Student: The target is a DUF4287 domain-containing protein from Alphaproteobacteria.

Target sequence: MSFQAYLDTIQAKTGLDADALKAGADAAGLAIGGVLKPDVKAGQVVAWGKDELGLGHGHAMAVYALLSGQRKPGD

Starting nanobody: EVQLVESGGGLVQPGRSLTLSCAASGSITLAASAGWYRQAPGKQRELVAAIIFGTTNYADSVKGRFTISRDNAKNSIYLQMNSLRPEDTALYYCARILYYSGEPDYWGQGTQVTVSS

Modelled complex:
């Protein structure tokens, strides 16, 4: 499954595209301007994705990959 | 198949309270962005309350009386309605709200709330 396929499923489940995920991370105090704060760990982002976005583990990991810059839309 | 199912409507006297519930089934979640709308007979459907990334918004007519909340483990949202008035009489709908447009993309069937002596 491509990274874009994970983002597509997240959008179908939550109604959030990549820009909205970044906005949500800002609102949650995990990021500033869509960039994760230096002290935010992967586990915090994954927990946020599960608890606040209603995502499963794999999709929550994909949110972390997006917000950390390890992957981008289209990958 | 995606379904939003509202419950908790009924006939109540003015000044009383009522709690509406909405549960989502299928492949969508209400966790990030969802809300309650209502439609009185002959009127346009209007937003009552929304919760978007934990931030709540209310129509002016219900502020201080209604409270939206969510339970992500149950994939559910709720509307606590206090100090009900006859003008709150309406069919109440649960909706998933798209963050980027502010428009609903999934609706429930509605639950009737009637406030009358």
């Amino acid at each position: 499954m491509s990274f874009q396929a994970y983002l597509d499923t997240i959008q179908a489940k939550t109604g959030l595209d990549a820009d909205a995920l970044k906005a949500g991370a800002d609102a949650a105090g995990l990021a500033i301007g869509g960039v994760l704060k230096p002290d935010v760990k992967a586990g915090q982002v994954v927990a946020w994705g599960k608890d606040e976005l209603g995502l499963g583990h794999g999709h929550a990991m994909a949110v972390y990959a997006l917000l950390s810059g390890q992957r981008k839309p289209g990958d | 198949e995606v379904q939003l199912v509202e419950s908790g409507g009924g006939l109540v006297q003015p000044g009383r309270s009522l709690t509406l519930s909405c549960a989502a089934s299928g492949s969508i979640t209400l966790a990030a962005s969802a809300g309650w709308y209502r439609q009185a007979p002959g009127k346009q459907r209007e937003l009552v309350a929304a919760i978007i990334f934990g931030t709540t918004n209310y129509a002016d007519s219900v502020k201080g009386r209604f409270t939206i909340s969510r339970d992500n483990a149950k994939n559910s949202i709720y509307l606590q309605m206090n100090s009900l008035r006859p003008e709150d009489t309406a069919l109440y709908y649960c909706a998933r709200i798209l963050y980027y447009s502010g428009e609903p993309d999934y609706w429930g069937q509605g639950t009737q709330v009637t406030v009358s002596s």

Tutor: Every structure and binding effect here is a model's prediction, and none should be taken as an experimental result.

Student: Numbering sequentially along each chain, what does T to S at position 55 of the nanobody do?

Tutor: Predicted binding is about the same, so the starting design remains the running best. This CDR2 threonine has no steady contact with the target, which may be why losing its methyl group matters little.

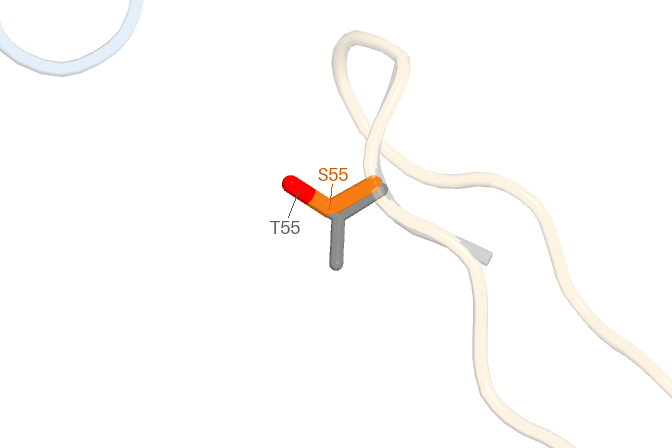
T to S at position 55, old side chain gray and new orange, with no target residue (otherwise blue) near enough to draw. Dashes in these pictures mark polar contacts in a single prediction; some don't hold up in repeat predictions, and the text doesn't count them.

Student: What about S to D at position 27 with Y to H at position 99?

Tutor: This variant is predicted to bind about as tightly, and neither swap is kept. S27 in CDR1 only grazes the target's A12 and K13, while Y99 in CDR3 rests against its L16, A20 and A23. Histidine's ring might partly replace tyrosine's, but the variant cannot be placed reliably on the target.

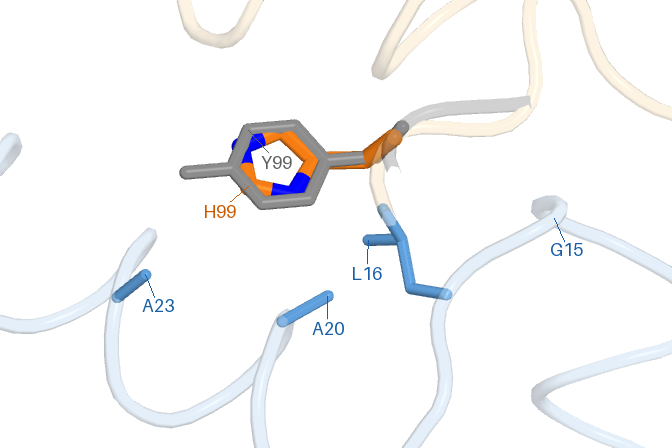
Y to H at position 99, beside target L16, A20 and A23.

Student: And I to F at position 28 with L to V at position 98?

Tutor: The pair is predicted to bind more weakly. The binder's I28 brushes target A12 and K13, and its L98 lies against target G15. Glycine leaves the backbone exposed, and a shorter valine may not reach it, though the bulkier phenylalanine could also be responsible.

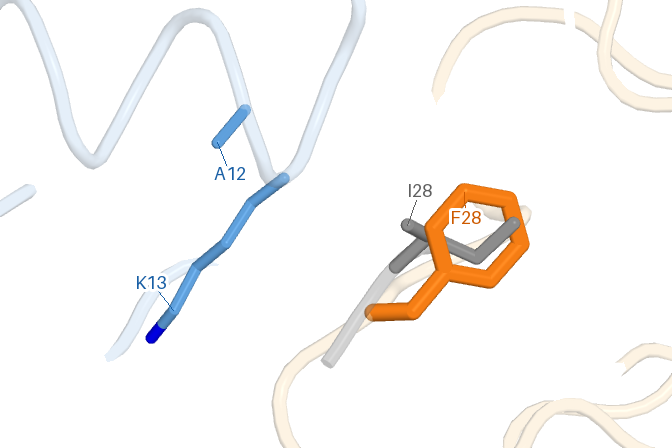
I to F at position 28, near target A12 and K13.

Student: How does F to Y at position 53 fare with Y to L at position 99?

Tutor: It is predicted to bind more weakly. F53 in CDR2 sits against the target's L16 and G24, a nonpolar patch where an added hydroxyl might lack a partner. Leucine also removes the flat ring at binder position 99, so either swap could disturb the fit.

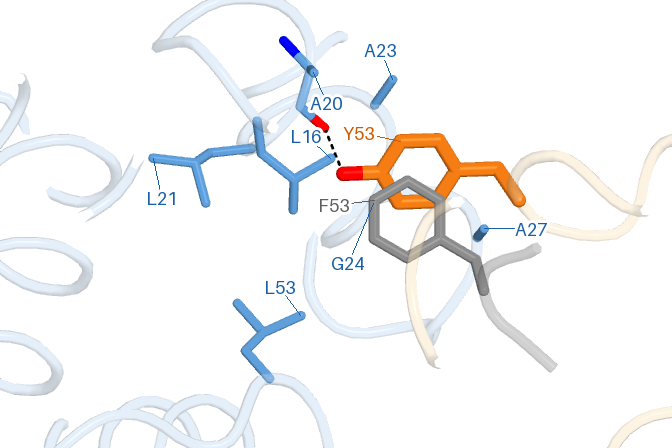
F to Y at position 53, with target L16, A23, G24 and A27.

Student: What comes of T to S at position 29 plus Y to P at position 99?

Tutor: Again the variant is predicted to bind more weakly. T29 in CDR1 forms a backbone-to-backbone hydrogen bond with target K13 and leans on target T14. Serine could keep that bond but offers less surface, while proline removes the aromatic ring and may bend CDR3.

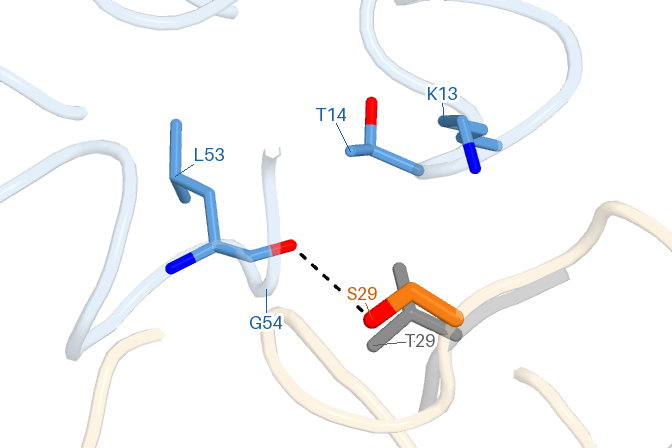
T to S at position 29, among target K13, T14, L53 and G54.

Student: Suppose the swaps are R to Y at position 96 and Y to F at position 99?

Tutor: Weaker binding is predicted. R96 in CDR3 donates a hydrogen bond to the backbone of target K13, and a rigid tyrosine may not reproduce that geometry. The cost of removing the hydroxyl at binder position 99 cannot be separated out.

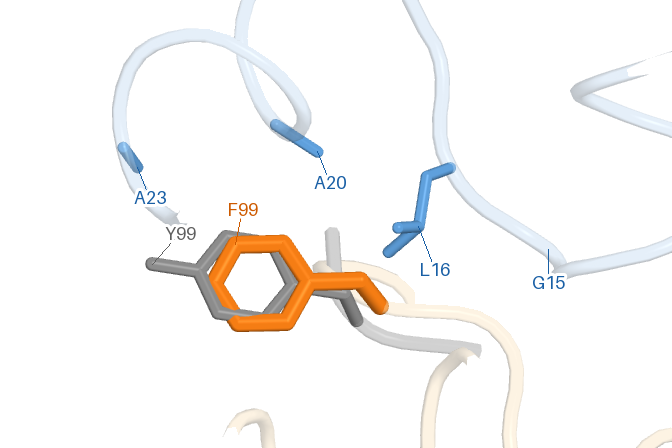
Y to F at position 99, overlaid on the earlier pose beside target L16, A20 and A23.

Student: What about R to N at position 96 with L to P at position 98?

Tutor: These give a nanobody predicted to bind more weakly. Asparagine can donate hydrogen bonds but may be too short to reach the backbone of target K13. Proline could meanwhile distort CDR3 and give up leucine's contact with target G15.

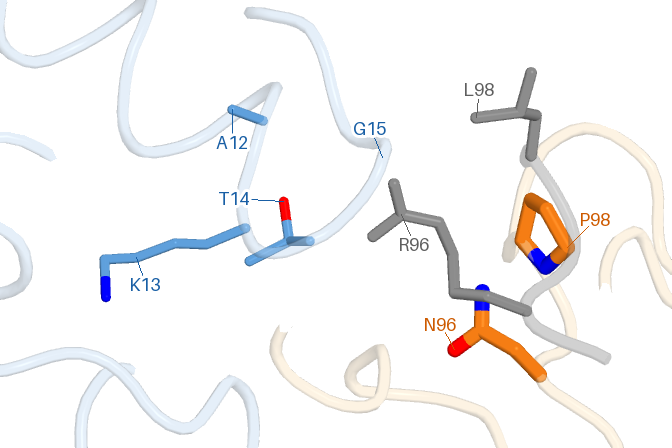
R to N at position 96 and L to P at position 98, near target A12 through G15.

Student: And R to N at position 96 with Y to N at position 100?

Tutor: This one, too, is predicted to bind more weakly. Y100 in CDR3 only skims target Q11, so the missing arginine is the likelier cause, although neither variant with asparagine at position 96 isolates it.

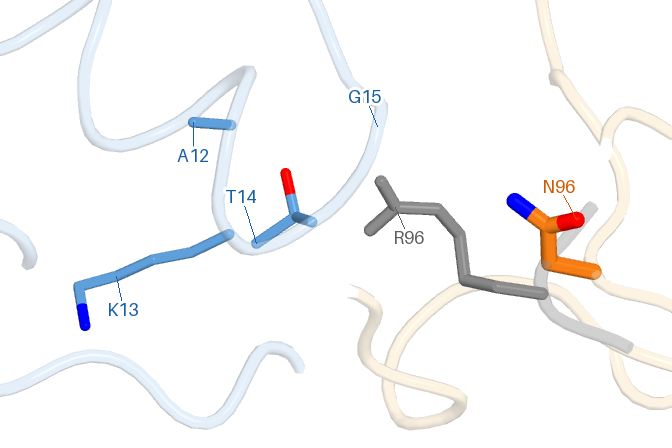
R to N at position 96, near target A12 through G15.

Student: In CDR1, what happens with T to D at position 29 and A to G at position 31?

Tutor: The variant is predicted to bind more weakly. Aspartate puts a charge where threonine meets target T14, and glycine removes the methyl group that touches target L53. Glycine may also loosen the loop, but the new arrangement is uncertain.

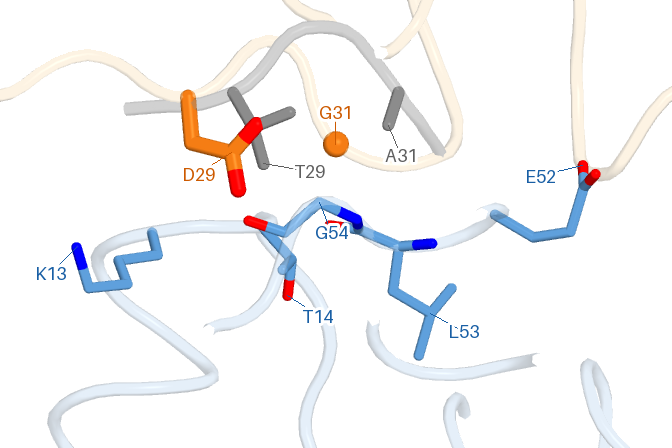
T to D at position 29 and A to G at position 31, overlaid on the earlier pose near target K13, T14 and L53.

Student: How about S to M at position 27 with A to R at position 32?

Tutor: Predicted binding weakens, leaving the starting design as the running best. The binder's small A32 nestles against target L16, a hydrophobic neighbor that probably suits a long, charged arginine poorly. Methionine replaces a marginal contact, and its share is unknown.

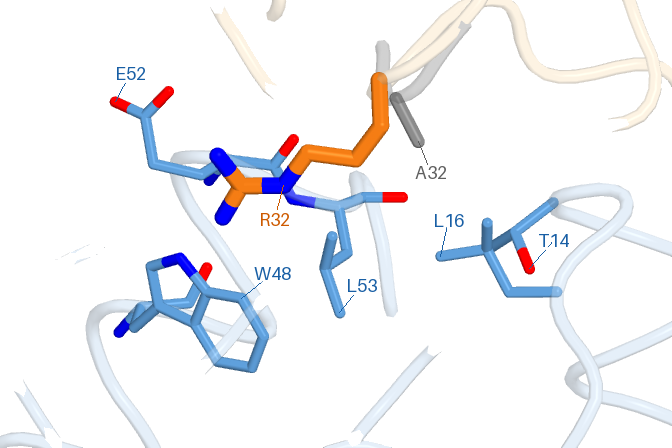
A to R at position 32, overlaid on the earlier pose near target T14, L16 and L53.

Student: What do N to E at position 57 and Y to S at position 100 do?

Tutor: This variant is predicted to bind more tightly and becomes the running best. Position 57 in CDR2 has no steady target contact before or after. At position 100, a light touch on target Q11 gives way to one on target D17. A small hydroxyl side chain could suit that aspartate, but such faint contacts do not settle which swap helps.

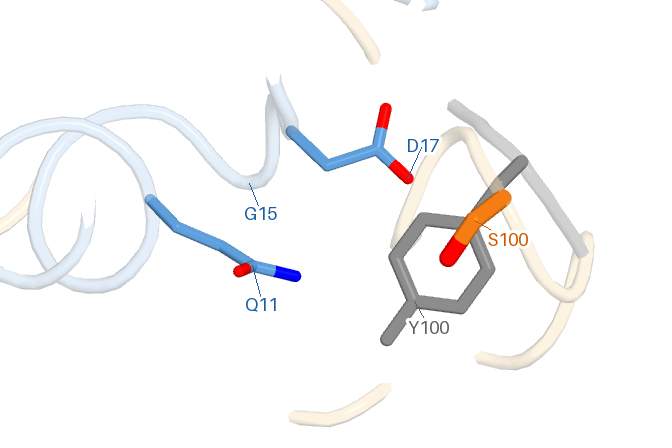
Y to S at position 100, with target Q11, G15 and D17.

Student: With those carried forward, what does F to W at position 53 do?

Tutor: With tryptophan, the nanobody is predicted to bind more weakly. Phenylalanine fits against target L16 and G24, and the larger double ring may not settle into the same space. Since this swap comes alone, it suggests that being aromatic is not enough here.

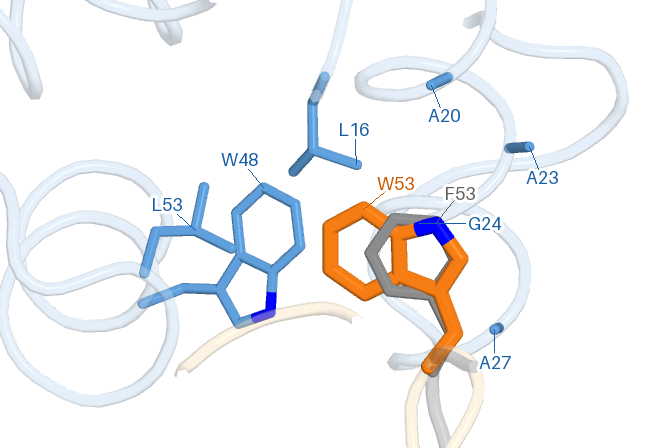
F to W at position 53, with target L16, G24, A27 and W48.

Student: And R to K at position 96?

Tutor: It is predicted to bind far more weakly. In the running best, R96 hydrogen-bonds to the backbones of target A12 and K13 and lies along T14 and G15. Lysine keeps the positive charge, so what probably matters is arginine's flat guanidinium group, which can donate several hydrogen bonds to carbonyls at a helix end.

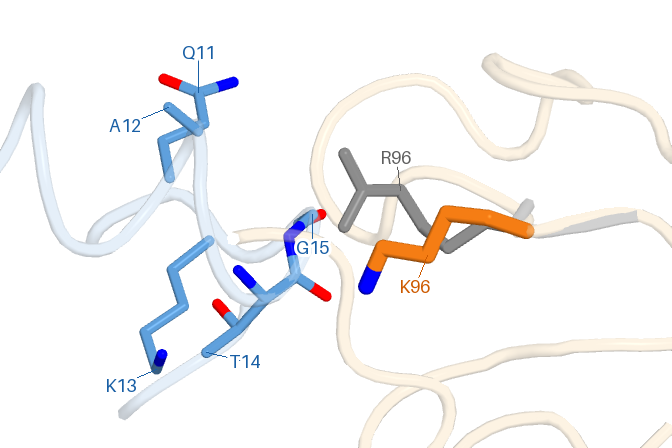
R to K at position 96, overlaid on the earlier pose near target Q11 through G15.

Student: What about F to E at position 53 together with R to W at position 96?

Tutor: Far weaker binding is predicted. Glutamate brings a charge to the nonpolar patch at target L16 and G24, and tryptophan is unlikely to match arginine's bonds to the target backbone. Both plausibly hurt, in unknown proportions.

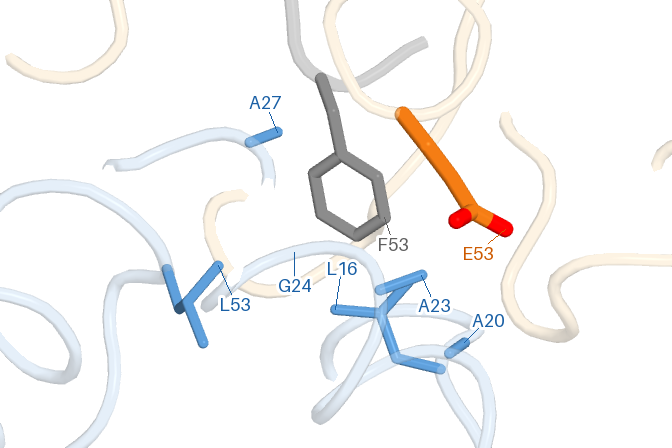
F to E at position 53, overlaid on the earlier pose near target L16, A23 and G24.

Student: How do S to V at position 33 and G to S at position 54 fare?

Tutor: The variant is predicted to bind more tightly, so both swaps join the running best. Position 33 in CDR1 makes no steady target contact either way, while the new S54 in CDR2 grazes target A27. Binder F53 also gains contact with A27, and Y99 loses its contact with target L16. The loops may be settling differently, but neither swap can take the credit alone.

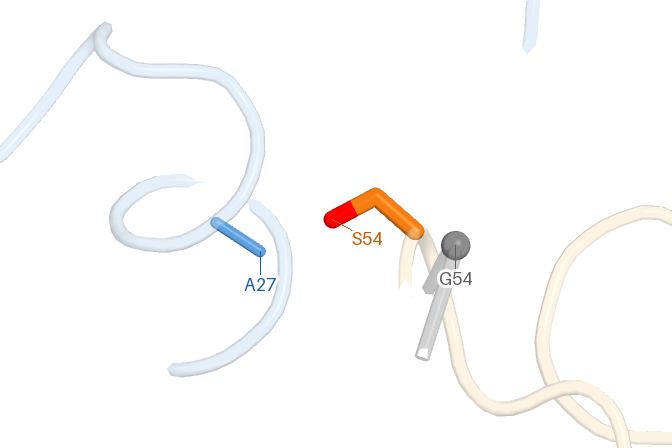
G to S at position 54, beside target A27.

Student: What does A to P at position 31 do?

Tutor: This variant is predicted to bind far more tightly and becomes the running best. Alanine touches target L53, whereas proline has no steady target contact. However, binder T29 now lies against L53 and gains hydrogen bonds to the backbones of target K13 and L53. Binder A32 loses its contact with target L16, and Y99 loses a backbone hydrogen bond with target G15. Proline restricts the backbone, so it may hold CDR1 in a shape that presents T29 better.

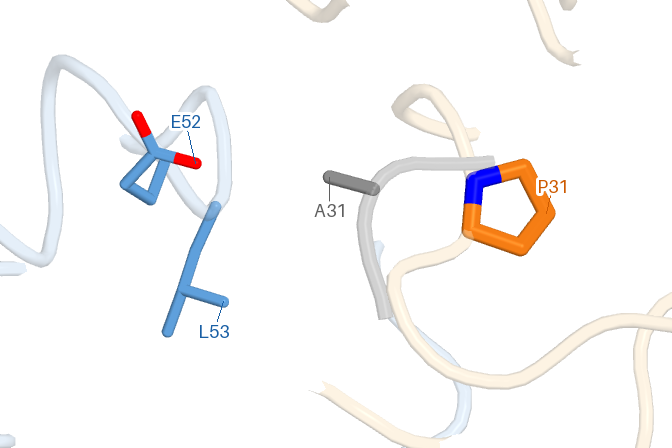
A to P at position 31, near target E52 and L53.

Student: And L to H at position 98 with S to W at position 100?

Tutor: That pair is predicted to bind far more weakly. In the running best, S100 hydrogen-bonds to target D17 and L98 covers target G15. Bulky tryptophan probably disrupts that bond, and the more polar histidine may cover the glycine less well.

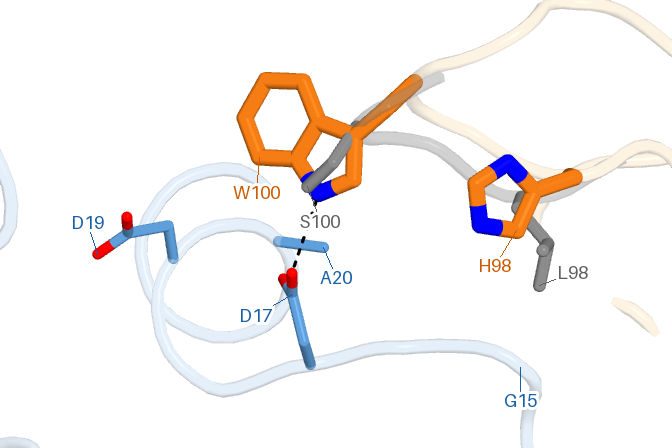
L to H at position 98 and S to W at position 100, with target G15, D17, D19 and A20.

Student: What about S to N at position 54 with L to Y at position 98?

Tutor: The variant is predicted to bind far more weakly. Yet N54 sits more firmly against target A27 than serine does and hydrogen-bonds to its backbone. Y98 keeps the contact with target G15 and adds hydrogen bonds to Q11 and D17, while binder N72 gains one to target E52. These contacts do not explain the loss, a reminder that more modelled bonds need not mean a better design.

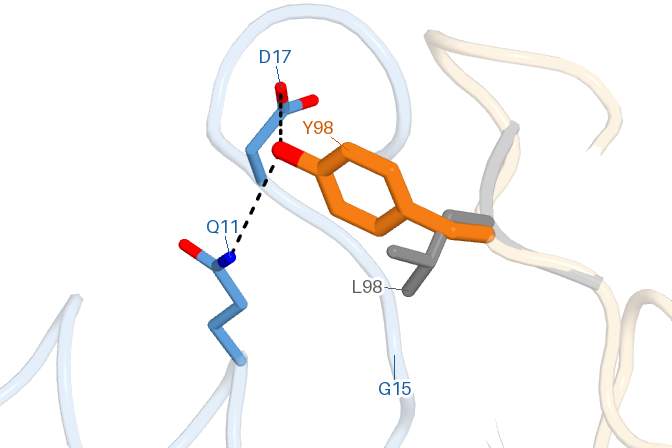
L to Y at position 98, with target Q11, G15 and D17.

Student: What happens with R to H at position 96 and Y to S at position 99?

Tutor: Binding is predicted to be far weaker. Histidine probably cannot span arginine's contacts with target A12, T14 and G15, and serine lacks the ring that covers target A20 and A23. Neither swap is kept.

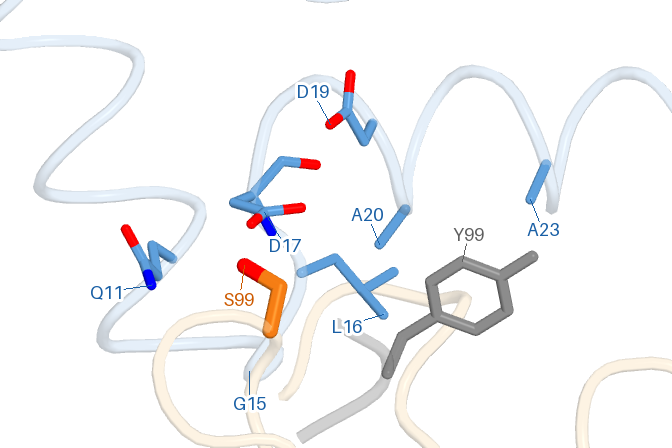
Y to S at position 99, overlaid on the earlier pose near target L16, A20 and A23.

Student: Which design comes out best overall?

Tutor: It carries A to P at position 31, S to V at position 33, G to S at position 54, N to E at position 57 and Y to S at position 100. It is predicted to bind far more tightly than the start, with a confidently modelled interface.

Its sequence is: EVQLVESGGGLVQPGRSLTLSCAASGSITLPAVAGWYRQAPGKQRELVAAIIFSTTEYADSVKGRFTISRDNAKNSIYLQMNSLRPEDTALYYCARILYSSGEPDYWGQGTQVTVSS

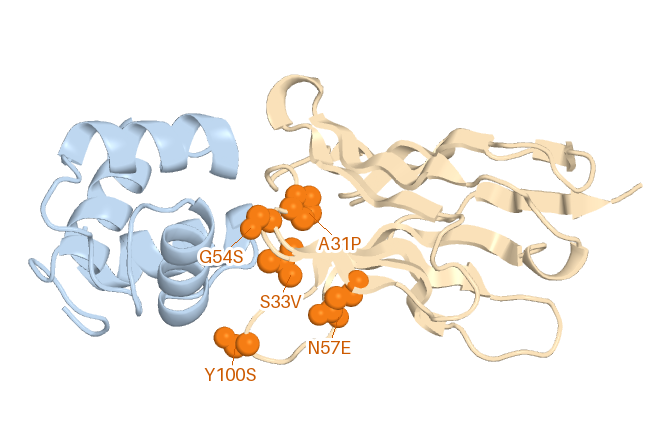
The final complex, target pale blue and binder pale orange, with side chains that differ from the start as orange spheres.

Student: So what does this target want from a binder?

Tutor: The predictions favor hydrogen bonds to its exposed backbone, combined with close nonpolar contact. In CDR3, that means arginine at position 96 for target A12 through G15, leucine at 98 over G15, tyrosine at 99 against A20 and A23, and a small serine at 100 facing D17. In CDR2, they favor phenylalanine at 53 against target L16, A23, G24 and A27. In CDR1, they favor threonine at 29 bridging target K13 and L53, apparently helped by proline at 31. Framework R70 forms a salt bridge with target E52, and N72 bonds to the backbone of target D51, though no variant tests either.

The clearest things to avoid are lysine at binder position 96 and tryptophan at 53. Paired swaps also caution against other replacements at those positions, against changing T29 or L98, and against a large charged residue at 32.